User: The target is a dinitrogenase iron-molybdenum cofactor biosynthesis domain-containing protein from Actinomycetota.

Target sequence: MIIATPIDPEGRSAHSWGKAQWIGVADVRDGSVADWTVHEVRWDESHDAGTHGSHHARVVRFLKEQQIEAVVVDHVGDGMARTLHTMGIPTLQSSPGYAQASVLAALRGHHL

Starting antibody Fv, numbered sequentially along each chain: VH: EVQLQQSGADLVKPGASVKLSCTASGFTFTNRSIHWVKQRPEQGLEWIGRIYLKDGDTKYDPKFQGKATITTDTSSNTAYLQLSSLTSEDTAVYYCASKAPGLPGGLGYWGQGTSVTVSS VL: DIQMTQSPASLSASVGETVTITCRASGNIVNNLAWYQQKQGKSPQLLVYSASNLADGVPSRFSGSGSGTQYSLKINSLQPEDFGSYYCQHYANYPRTFGGGTKLEIK

The predicted pose of the binder on its target:
């Protein structure tokens, strides 16, 4: 299952999805992280610099290119939440700490 | 206790191929990746690639594309590294390694290494 | 591809001294960094993961630090068993490249 989660500069779970600087992408198989990559997306910049439509388009393109099946987040704004819902991508609650551990904890809590 | 047991040393001729093995024991599941690492004395450690044991999914360093082929036998928890068209540059110790469960990264388990010597 | 530049390439120090080894990444690796020790004739062993977390069984005289593109391994109060080679490795993306290594020789 391919999971995206926002991360901070120290590799920990970040608060915001819509303004994330970095996204971690985990391939979780049988309760462990089989694959991990980090992507500098700078959505903080595109959120503030362009239209909401162009920002949402960047996020949608990333989700499709990375084949994201779920998102582990602390906070997502209403516009992004609707976008994720329309795409059929569930949002799961993140926890404090390193991003990979937060992803695994979120999946255990939802028995995915 | 987790162990990675590698095949024995090989002496091979230029142009030949060699296939190294790495068998994992002490794991209760096949949900692990095995990484392969090359070490020449002058160049230190070089990451070759990794395979996920359950489904054979692979990633490679581009500089080993065409040189190295990583495969798996899930029924025996074994990963293989095949090196083709051997040259003197392939003379090295080859390690297999695995991430420890529950860690976000880092290779916590290492095999003993397999020495490959390519001589004319 | 992210390249790791490790320095120094070699280092001599006396027992009881403190030494620091550095790695610079060519791009931000967001603390996705490991350190390894390799004693002569042995397999590498994990010392540090996530830039600053000690692996199980690693003495507290070892510490990792840094963020972004700049990372360090510090060894306080060197012991005779600390001689050998040290490598950093990032795991932020593929390939999972290593630094060039540091050979630590005890005087």
């Amino acid at each position: 299952m391919i999971i995206a989660t926002p991360i901070d500069p120290e590799g920990r779970s970040a608060h915001s999805w819509g303004k994330a600087q970095w996204i971690g992408v985990a391939d979780v198989r049988d309760g462990s992280v089989a694959d991990w990559t980090v992507h500098e997306v700078r959505w903080d910049e595109s959120h503030d610099a362009g239209t909401h439509g162009s920002h949402h388009a960047r996020v949608v393109r990333f989700l499709k290119e990375q084949q994201i099946e779920a998102v582990v987040v602390d906070h997502v704004g209403d516009g992004m939440a609707r976008t994720l819902h329309t795409m059929g991508i569930p949002t799961l609650q993140s926890s404090p700490g390193y991003a990979q551990a937060s992803v695994l904890a979120a999946l255990r809590g939802h028995h995915l | 206790e987790v162990q990675l047991q590698q095949s024995g040393a090989d002496l091979v001729k230029p142009g030949a191929s060699v296939k190294l093995s790495c068998t994992a024991s002490g794991f209760t599941f096949t949900n692990r990746s095995i990484h392969w690492v090359k070490q020449r004395p002058e160049q230190g450690l070089e990451w070759i690639g990794r395979i996920y044991l359950k489904d054979g999914d692979t990633k490679y360093d581009p500089k080993f594309q065409g040189k190295a082929t990583i495969t798996t036998d899930t029924s025996s928890n074994t990963a293989y590294l095949q090196l083709s068209s051997l040259t003197s540059e392939d003379t090295a110790v080859y390690y297999c390694a695995s991430k420890a469960p529950g860690l976000p990264g880092g290779l916590g388990y290492w095999g003993q290494g397999t020495s490959v010597t390519v001589s004319s | 591809d992210i390249q790791m530049t490790q320095s120094p390439a070699s280092l001599s120090a006396s027992v009881g001294e403190t030494v620091t080894i550095t790695c610079r990444a060519s791009g931000n690796i967001v603390n996705n960094l490991a350190w390894y020790q390799q004693k002569q004739g042995k397999s590498p062993q994990l010392l540090v993961y996530s830039a600053s977390n000690l692996a199980d069984g690693v003495p507290s005289r070892f510490s990792g630090s840094g963020s972004g593109t700049q990372y360090s391994l510090k060894i306080n109060s060197l012991q005779p068993e600390d001689f050998g080679s040290y490598y950093c490795q990032h795991y932020a993306n593929y390939p999972r490249t290593f630094g060039g290594g540091t050979k630590l020789e005890i005087k």

All structures and binding changes here are computed predictions, unconfirmed by measurement.

Does swapping light valine 30 to phenylalanine and light alanine 92 to valine make the starting design bind less well?

Reply: Yes, far less well by prediction. Light Val30, in CDR-L1, nestles against target Ile7, Pro9 and Trp22, while light Ala92, in CDR-L3, pairs backbones with target Val38. The variant has no reliable pose. Either larger side chain may crowd a close fit.

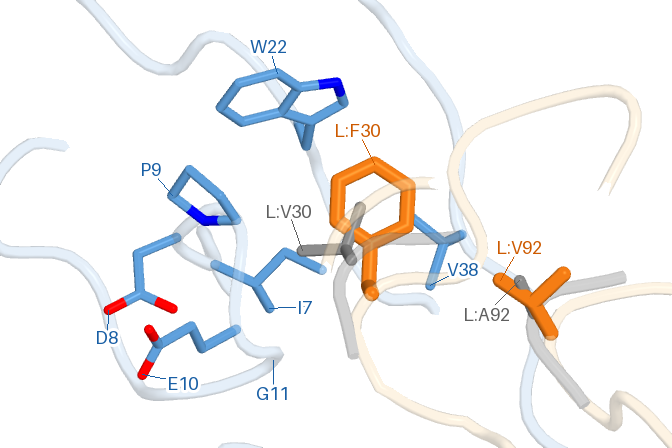
Light valine 30 to phenylalanine and alanine 92 to valine near target Ile7, Pro9, Trp22 and Val38, with old side chains gray, new ones orange and target residues blue. These views use one predicted model apiece and draw its polar contacts as dashes; only those that persist from model to model count as bonds in the text.

User: Could heavy proline 104 to isoleucine boost affinity?

Reply: No, predicted binding stays level. This CDR-H3 residue keeps its backbone hydrogen bond and packing with target Gln100. Isoleucine also reaches target Tyr98, to no evident benefit, so the starting design remains the current lead.

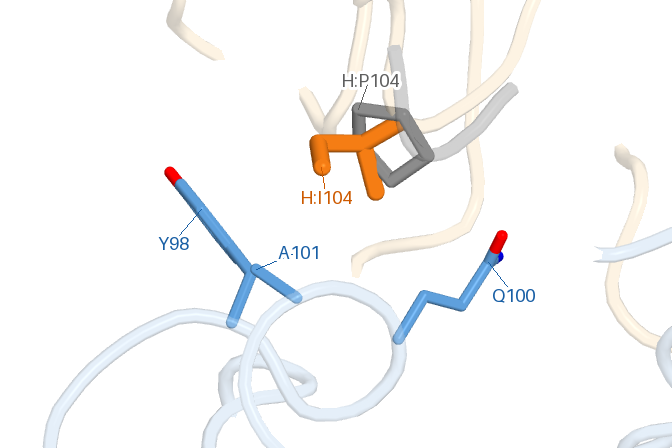
Heavy proline 104 to isoleucine near target Tyr98 and Gln100.

User: Would light tyrosine 94 to phenylalanine compromise the hold?

Reply: Yes, severely, the predictions say. Light Tyr94, in CDR-L3, lies against target Asp35 and Thr37 and hydrogen-bonds to Asp35. Phenylalanine lacks only the hydroxyl, yet no dependable complex emerges, suggesting that the carboxylate needs this polar partner.

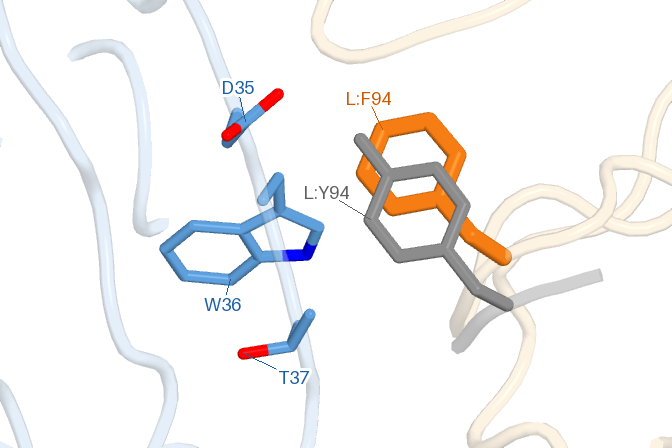
Light tyrosine 94 to phenylalanine near target Asp35 and Thr37.

User: Does a design with heavy tyrosine 52 to asparagine and heavy leucine 103 to phenylalanine bind less well than the current lead?

Reply: No, it is predicted to bind about as well. In CDR-H2, heavy Asn52 trades tyrosine's packing against target Arg29 and Ala34 for a hydrogen bond to Arg29, which may compensate. Heavy Leu103 only grazes target Gln100, and phenylalanine finds no lasting contact. Neither swap is kept.

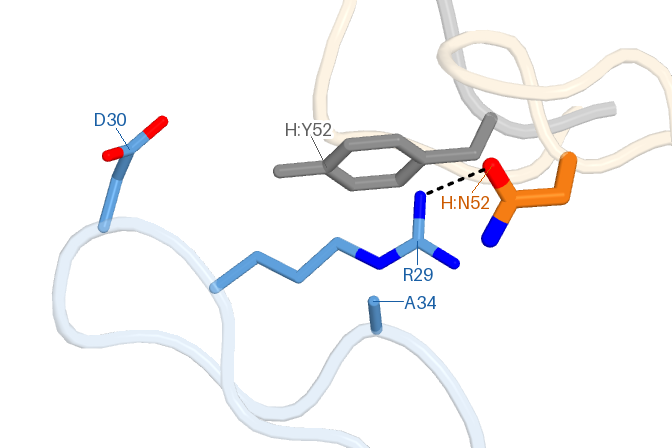
Heavy tyrosine 52 to asparagine near target Arg29 and Ala34.

User: Could heavy arginine 50 to tyrosine with light valine 30 to threonine strengthen binding?

Reply: No, computed binding falls sharply, with no trustworthy pose. Tyrosine cannot reproduce the salt bridge from heavy Arg50, in CDR-H2, to target Asp35. Threonine keeps light Val30's shape but brings a hydroxyl to a largely nonpolar patch. Either could be responsible.

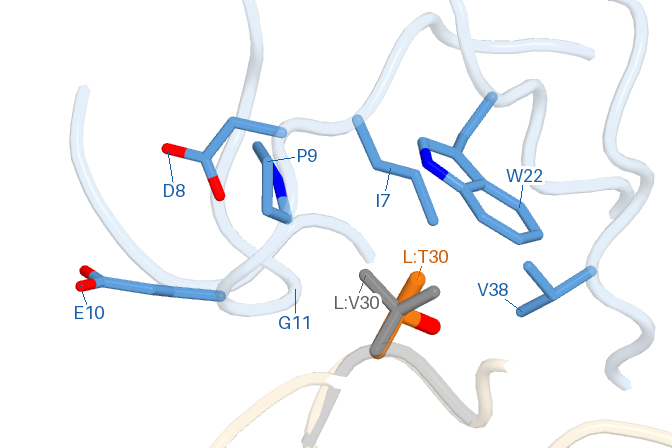
Light valine 30 to threonine, laid onto the earlier design's pose, near target Ile7, Pro9 and Trp22.

User: Would light asparagine 28 to phenylalanine loosen the grip?

Reply: Unlikely; the modelled grip stays about the same. Both side chains rest against target Trp22 from CDR-L1. An aromatic ring might seem the better partner for tryptophan, but it finds no additional residue to contact, and the current lead stands.

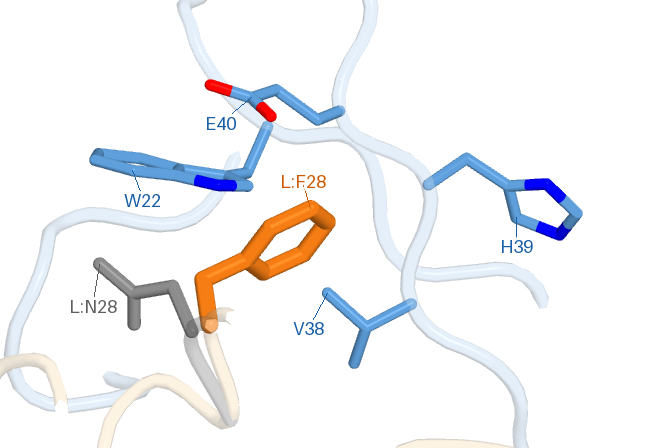
Light asparagine 28 to phenylalanine near target Trp22.

User: Does pairing heavy arginine 50 to methionine with light asparagine 32 to leucine weaken binding?

Reply: Yes, greatly, by prediction. Methionine has no charge for target Asp35, and leucine cannot make the hydrogen bond that light Asn32, in CDR-L1, forms with target Trp36. The variant cannot be placed with confidence, and the two effects cannot be separated.

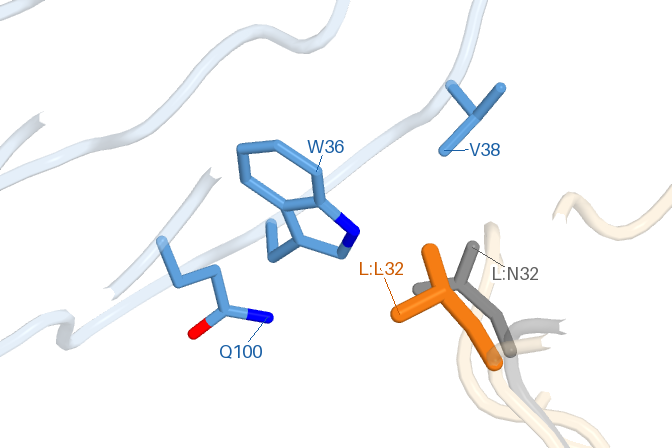
Light asparagine 32 to leucine, laid onto the earlier design's pose, near target Trp36.

User: Could light asparagine 32 to isoleucine plus light tyrosine 91 to leucine improve affinity?

Reply: No, expected affinity drops steeply, and the pose is again uncertain. Light Tyr91, in CDR-L3, only brushes target Trp36, so losing light Asn32's hydrogen bond to that residue is the more obvious suspect. The tyrosine could still be supporting the loops.

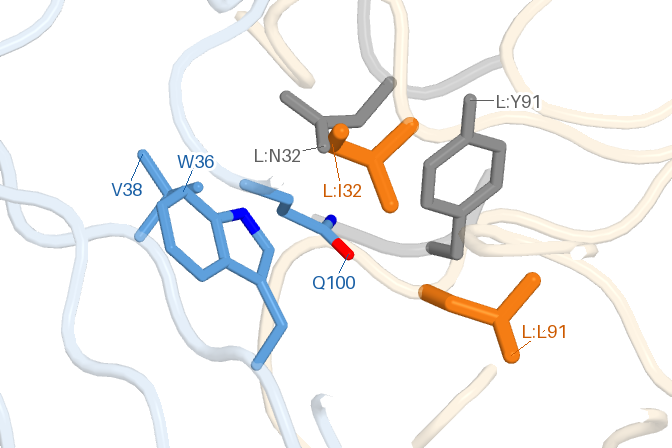
Light asparagine 32 to isoleucine and tyrosine 91 to leucine near target Trp36.

User: Would heavy serine 33 to asparagine with light asparagine 31 to methionine compromise the hold?

Reply: Unlikely; the predicted hold hardly changes. In CDR-H1, heavy Asn33 hydrogen-bonds to the backbone of target Ala34, where serine has no stable contact. Light Met31 leans on target Glu10 as asparagine does. The added bond brings no clear gain, and neither swap carries forward.

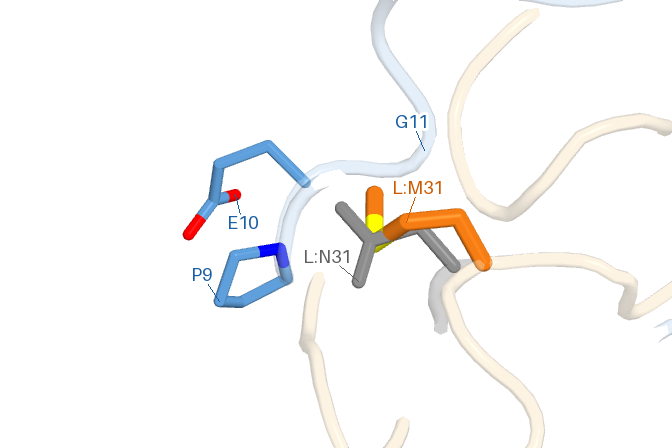
Light asparagine 31 to methionine near target Glu10.

User: Does a design with heavy proline 104 to phenylalanine and light alanine 92 to leucine bind less well?

Reply: Yes, it is computed to bind far less well, and no convincing pose appears. Both original residues make backbone hydrogen bonds, heavy Pro104 to target Gln100 and light Ala92 to target Val38. Since heavy 104 accepts isoleucine, crowding at light 92 is plausible, though the phenylalanine may also be too bulky.

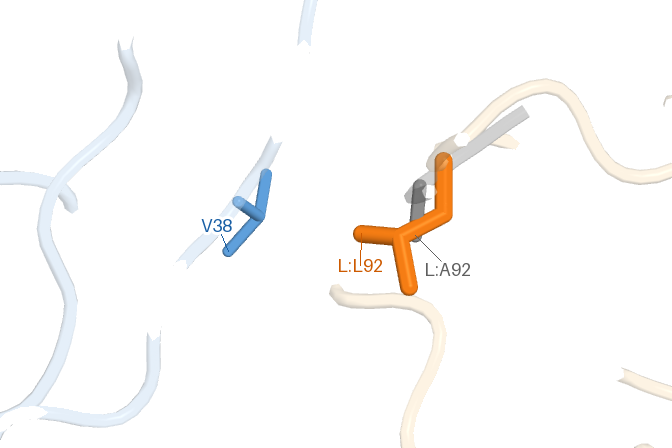
Light alanine 92 to leucine near target Val38.

User: Could light asparagine 32 to serine, on its own, boost binding?

Reply: No, predicted binding is much weaker, without a settled pose. Serine is polar but shorter, and may not reach target Trp36. Together with the leucine and isoleucine designs, this suggests the site needs both asparagine's length and its hydrogen bonding.

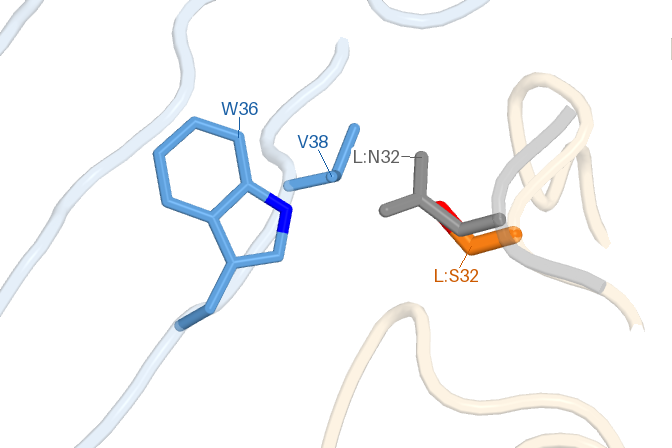
Light asparagine 32 to serine near target Trp36.

User: Would heavy tyrosine 52 to leucine weaken the hold?

Reply: Unlikely; the hold is predicted to tighten. Leucine keeps the packing against target Arg29 and Ala34 and extends it to Asp35, while heavy Asn31 comes up against Arg29. A compact hydrophobic side chain may fit here better than either the ring or the polar asparagine. This design becomes the current lead.

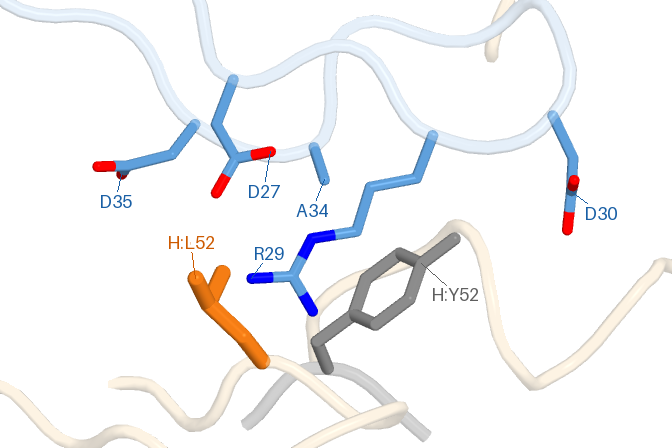
Heavy tyrosine 52 to leucine near target Arg29, Ala34 and Asp35.

User: Does adding heavy serine 33 to isoleucine and light asparagine 31 to methionine reduce binding?

Reply: No, modelled binding is about equal. Heavy Ile33 packs against target Asp35, but heavy Leu52 loses that contact, so the changes may cancel. Light Met31 again meets target Glu10. Elsewhere, light Asn93 gains a hydrogen bond to target Val38's backbone, and heavy Asn31 rearranges its contact with target Asp30. Neither swap stays.

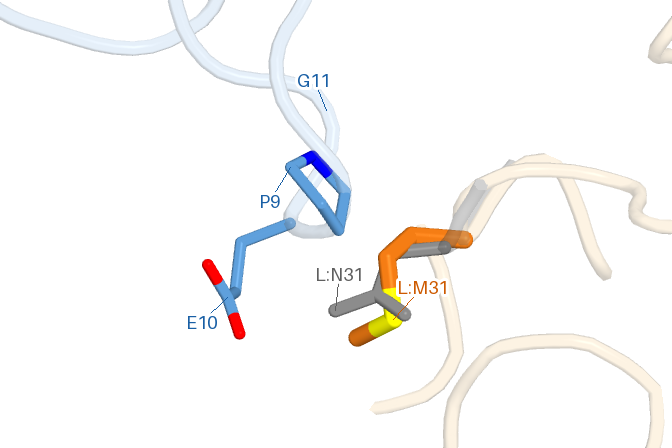
Light asparagine 31 to methionine near target Pro9 and Glu10.

User: Could heavy lysine 54 to glutamine with light serine 50 to glycine raise affinity?

Reply: Yes, affinity is predicted to rise. Heavy Lys54, in CDR-H2, only skims target Arg29 in the current lead, whereas glutamine packs against it and hydrogen-bonds to it, plausibly helped by removing a like charge. In CDR-L2, light Gly50 gives up most of serine's contact with target Tyr98, and heavy Asn31 stops packing against target Asp30. Neither swap is tested alone, and both join heavy Leu52 in the current lead.

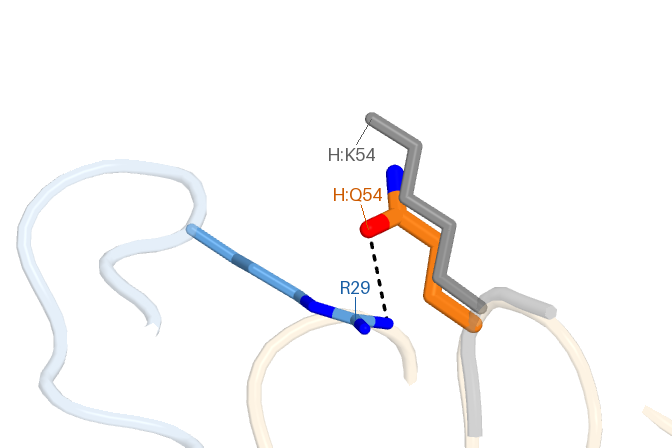
Heavy lysine 54 to glutamine near target Arg29.

User: Would heavy threonine 30 to serine with light arginine 96 to serine compromise the hold?

Reply: Yes, the computed hold weakens. Light Arg96, in CDR-L3, forms a salt bridge with target Asp35 and a hydrogen bond to target Trp36's backbone, and serine makes neither. Heavy Leu52 and Gln54 also lose their packing against target Arg29. New hydrogen bonds, from heavy Ser30 to target Asp30 and heavy Lys99 to target Val33's backbone, apparently fall short of compensating. The current lead stands.

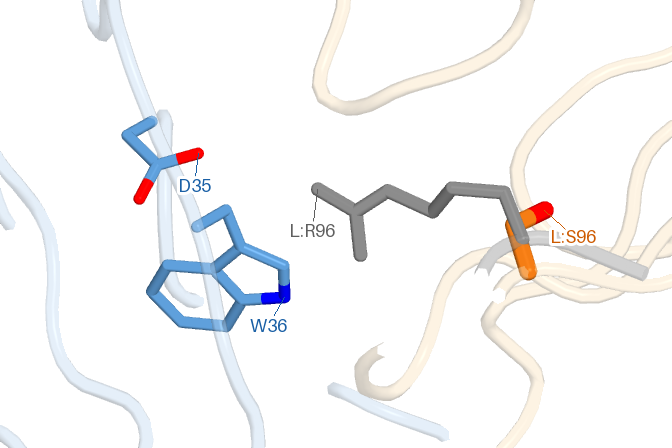
Light arginine 96 to serine near target Asp35 and Trp36.

User: Does a design with heavy leucine 52 to tyrosine and heavy aspartate 55 to tyrosine bind less well?

Reply: Yes, far less well by prediction. Heavy Tyr52 contacts target Arg29 and Ala34 but no longer Asp35. Heavy Tyr55 replaces a salt bridge to Arg29 with packing alone, and heavy Gln54 loses its contacts there. A new salt bridge from heavy Asp57 to Arg29 and small light-chain gains do not rescue it. Undoing the favorable leucine and removing the charge probably both contribute.

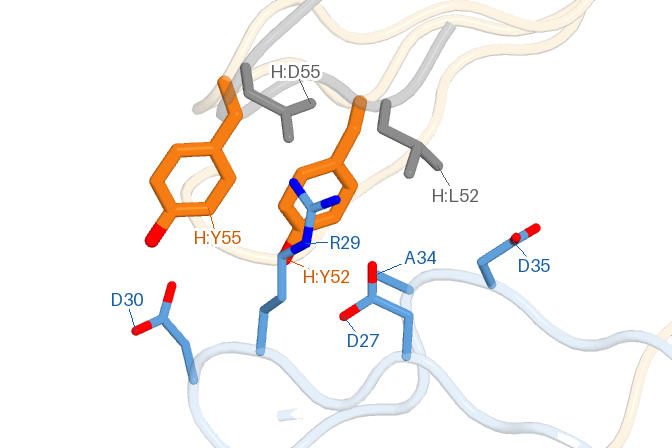
Heavy leucine 52 to tyrosine and aspartate 55 to tyrosine near target Arg29, Ala34 and Asp35.

User: Which design is best overall, and what does this target want?

Reply: The best carries heavy tyrosine 52 to leucine, heavy lysine 54 to glutamine and light serine 50 to glycine. It is predicted to bind far better than the start, with a confidently modelled interface.

Its sequence is: VH: EVQLQQSGADLVKPGASVKLSCTASGFTFTNRSIHWVKQRPEQGLEWIGRILLQDGDTKYDPKFQGKATITTDTSSNTAYLQLSSLTSEDTAVYYCASKAPGLPGGLGYWGQGTSVTVSS VL: DIQMTQSPASLSASVGETVTITCRASGNIVNNLAWYQQKQGKSPQLLVYGASNLADGVPSRFSGSGSGTQYSLKINSLQPEDFGSYYCQHYANYPRTFGGGTKLEIK

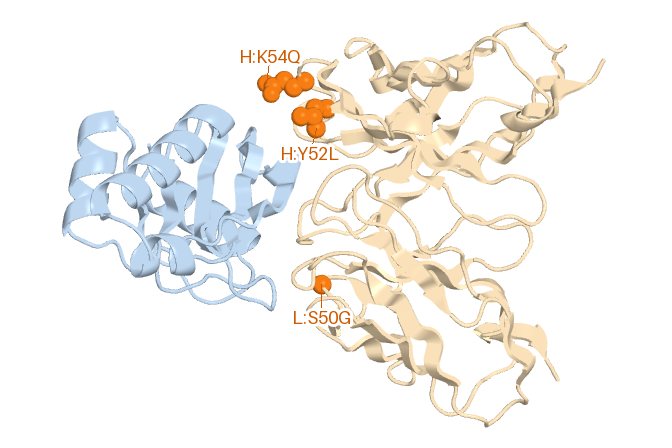
The whole final complex, with the target pale blue, the binder pale orange and side chains that differ from the start as orange spheres.

The predictions favor surrounding target Asp35 with positive charges at heavy Arg50 and light Arg96 and a hydroxyl at light Tyr94. Target Arg29 suits compact hydrophobic packing from heavy Leu52, a neutral amide at heavy Gln54 and a negative charge at heavy Asp55. Target Trp36 favors the amide of light Asn32, the patch around target Ile7, Pro9 and Trp22 suits a modest nonpolar residue like light Val30, and target Val38 suits a small one like light Ala92. Single swaps make the clearest case for light Tyr94, light Asn32 and heavy Leu52, while the others rest on contacts and paired swaps.

Light 28 and 31 and heavy 33 and 104 tolerate the odd substitution without predicted gain. The predictions argue against stripping the polar partners from target Asp35, Trp36 and Arg29, and against adding bulk at light 30 or 92.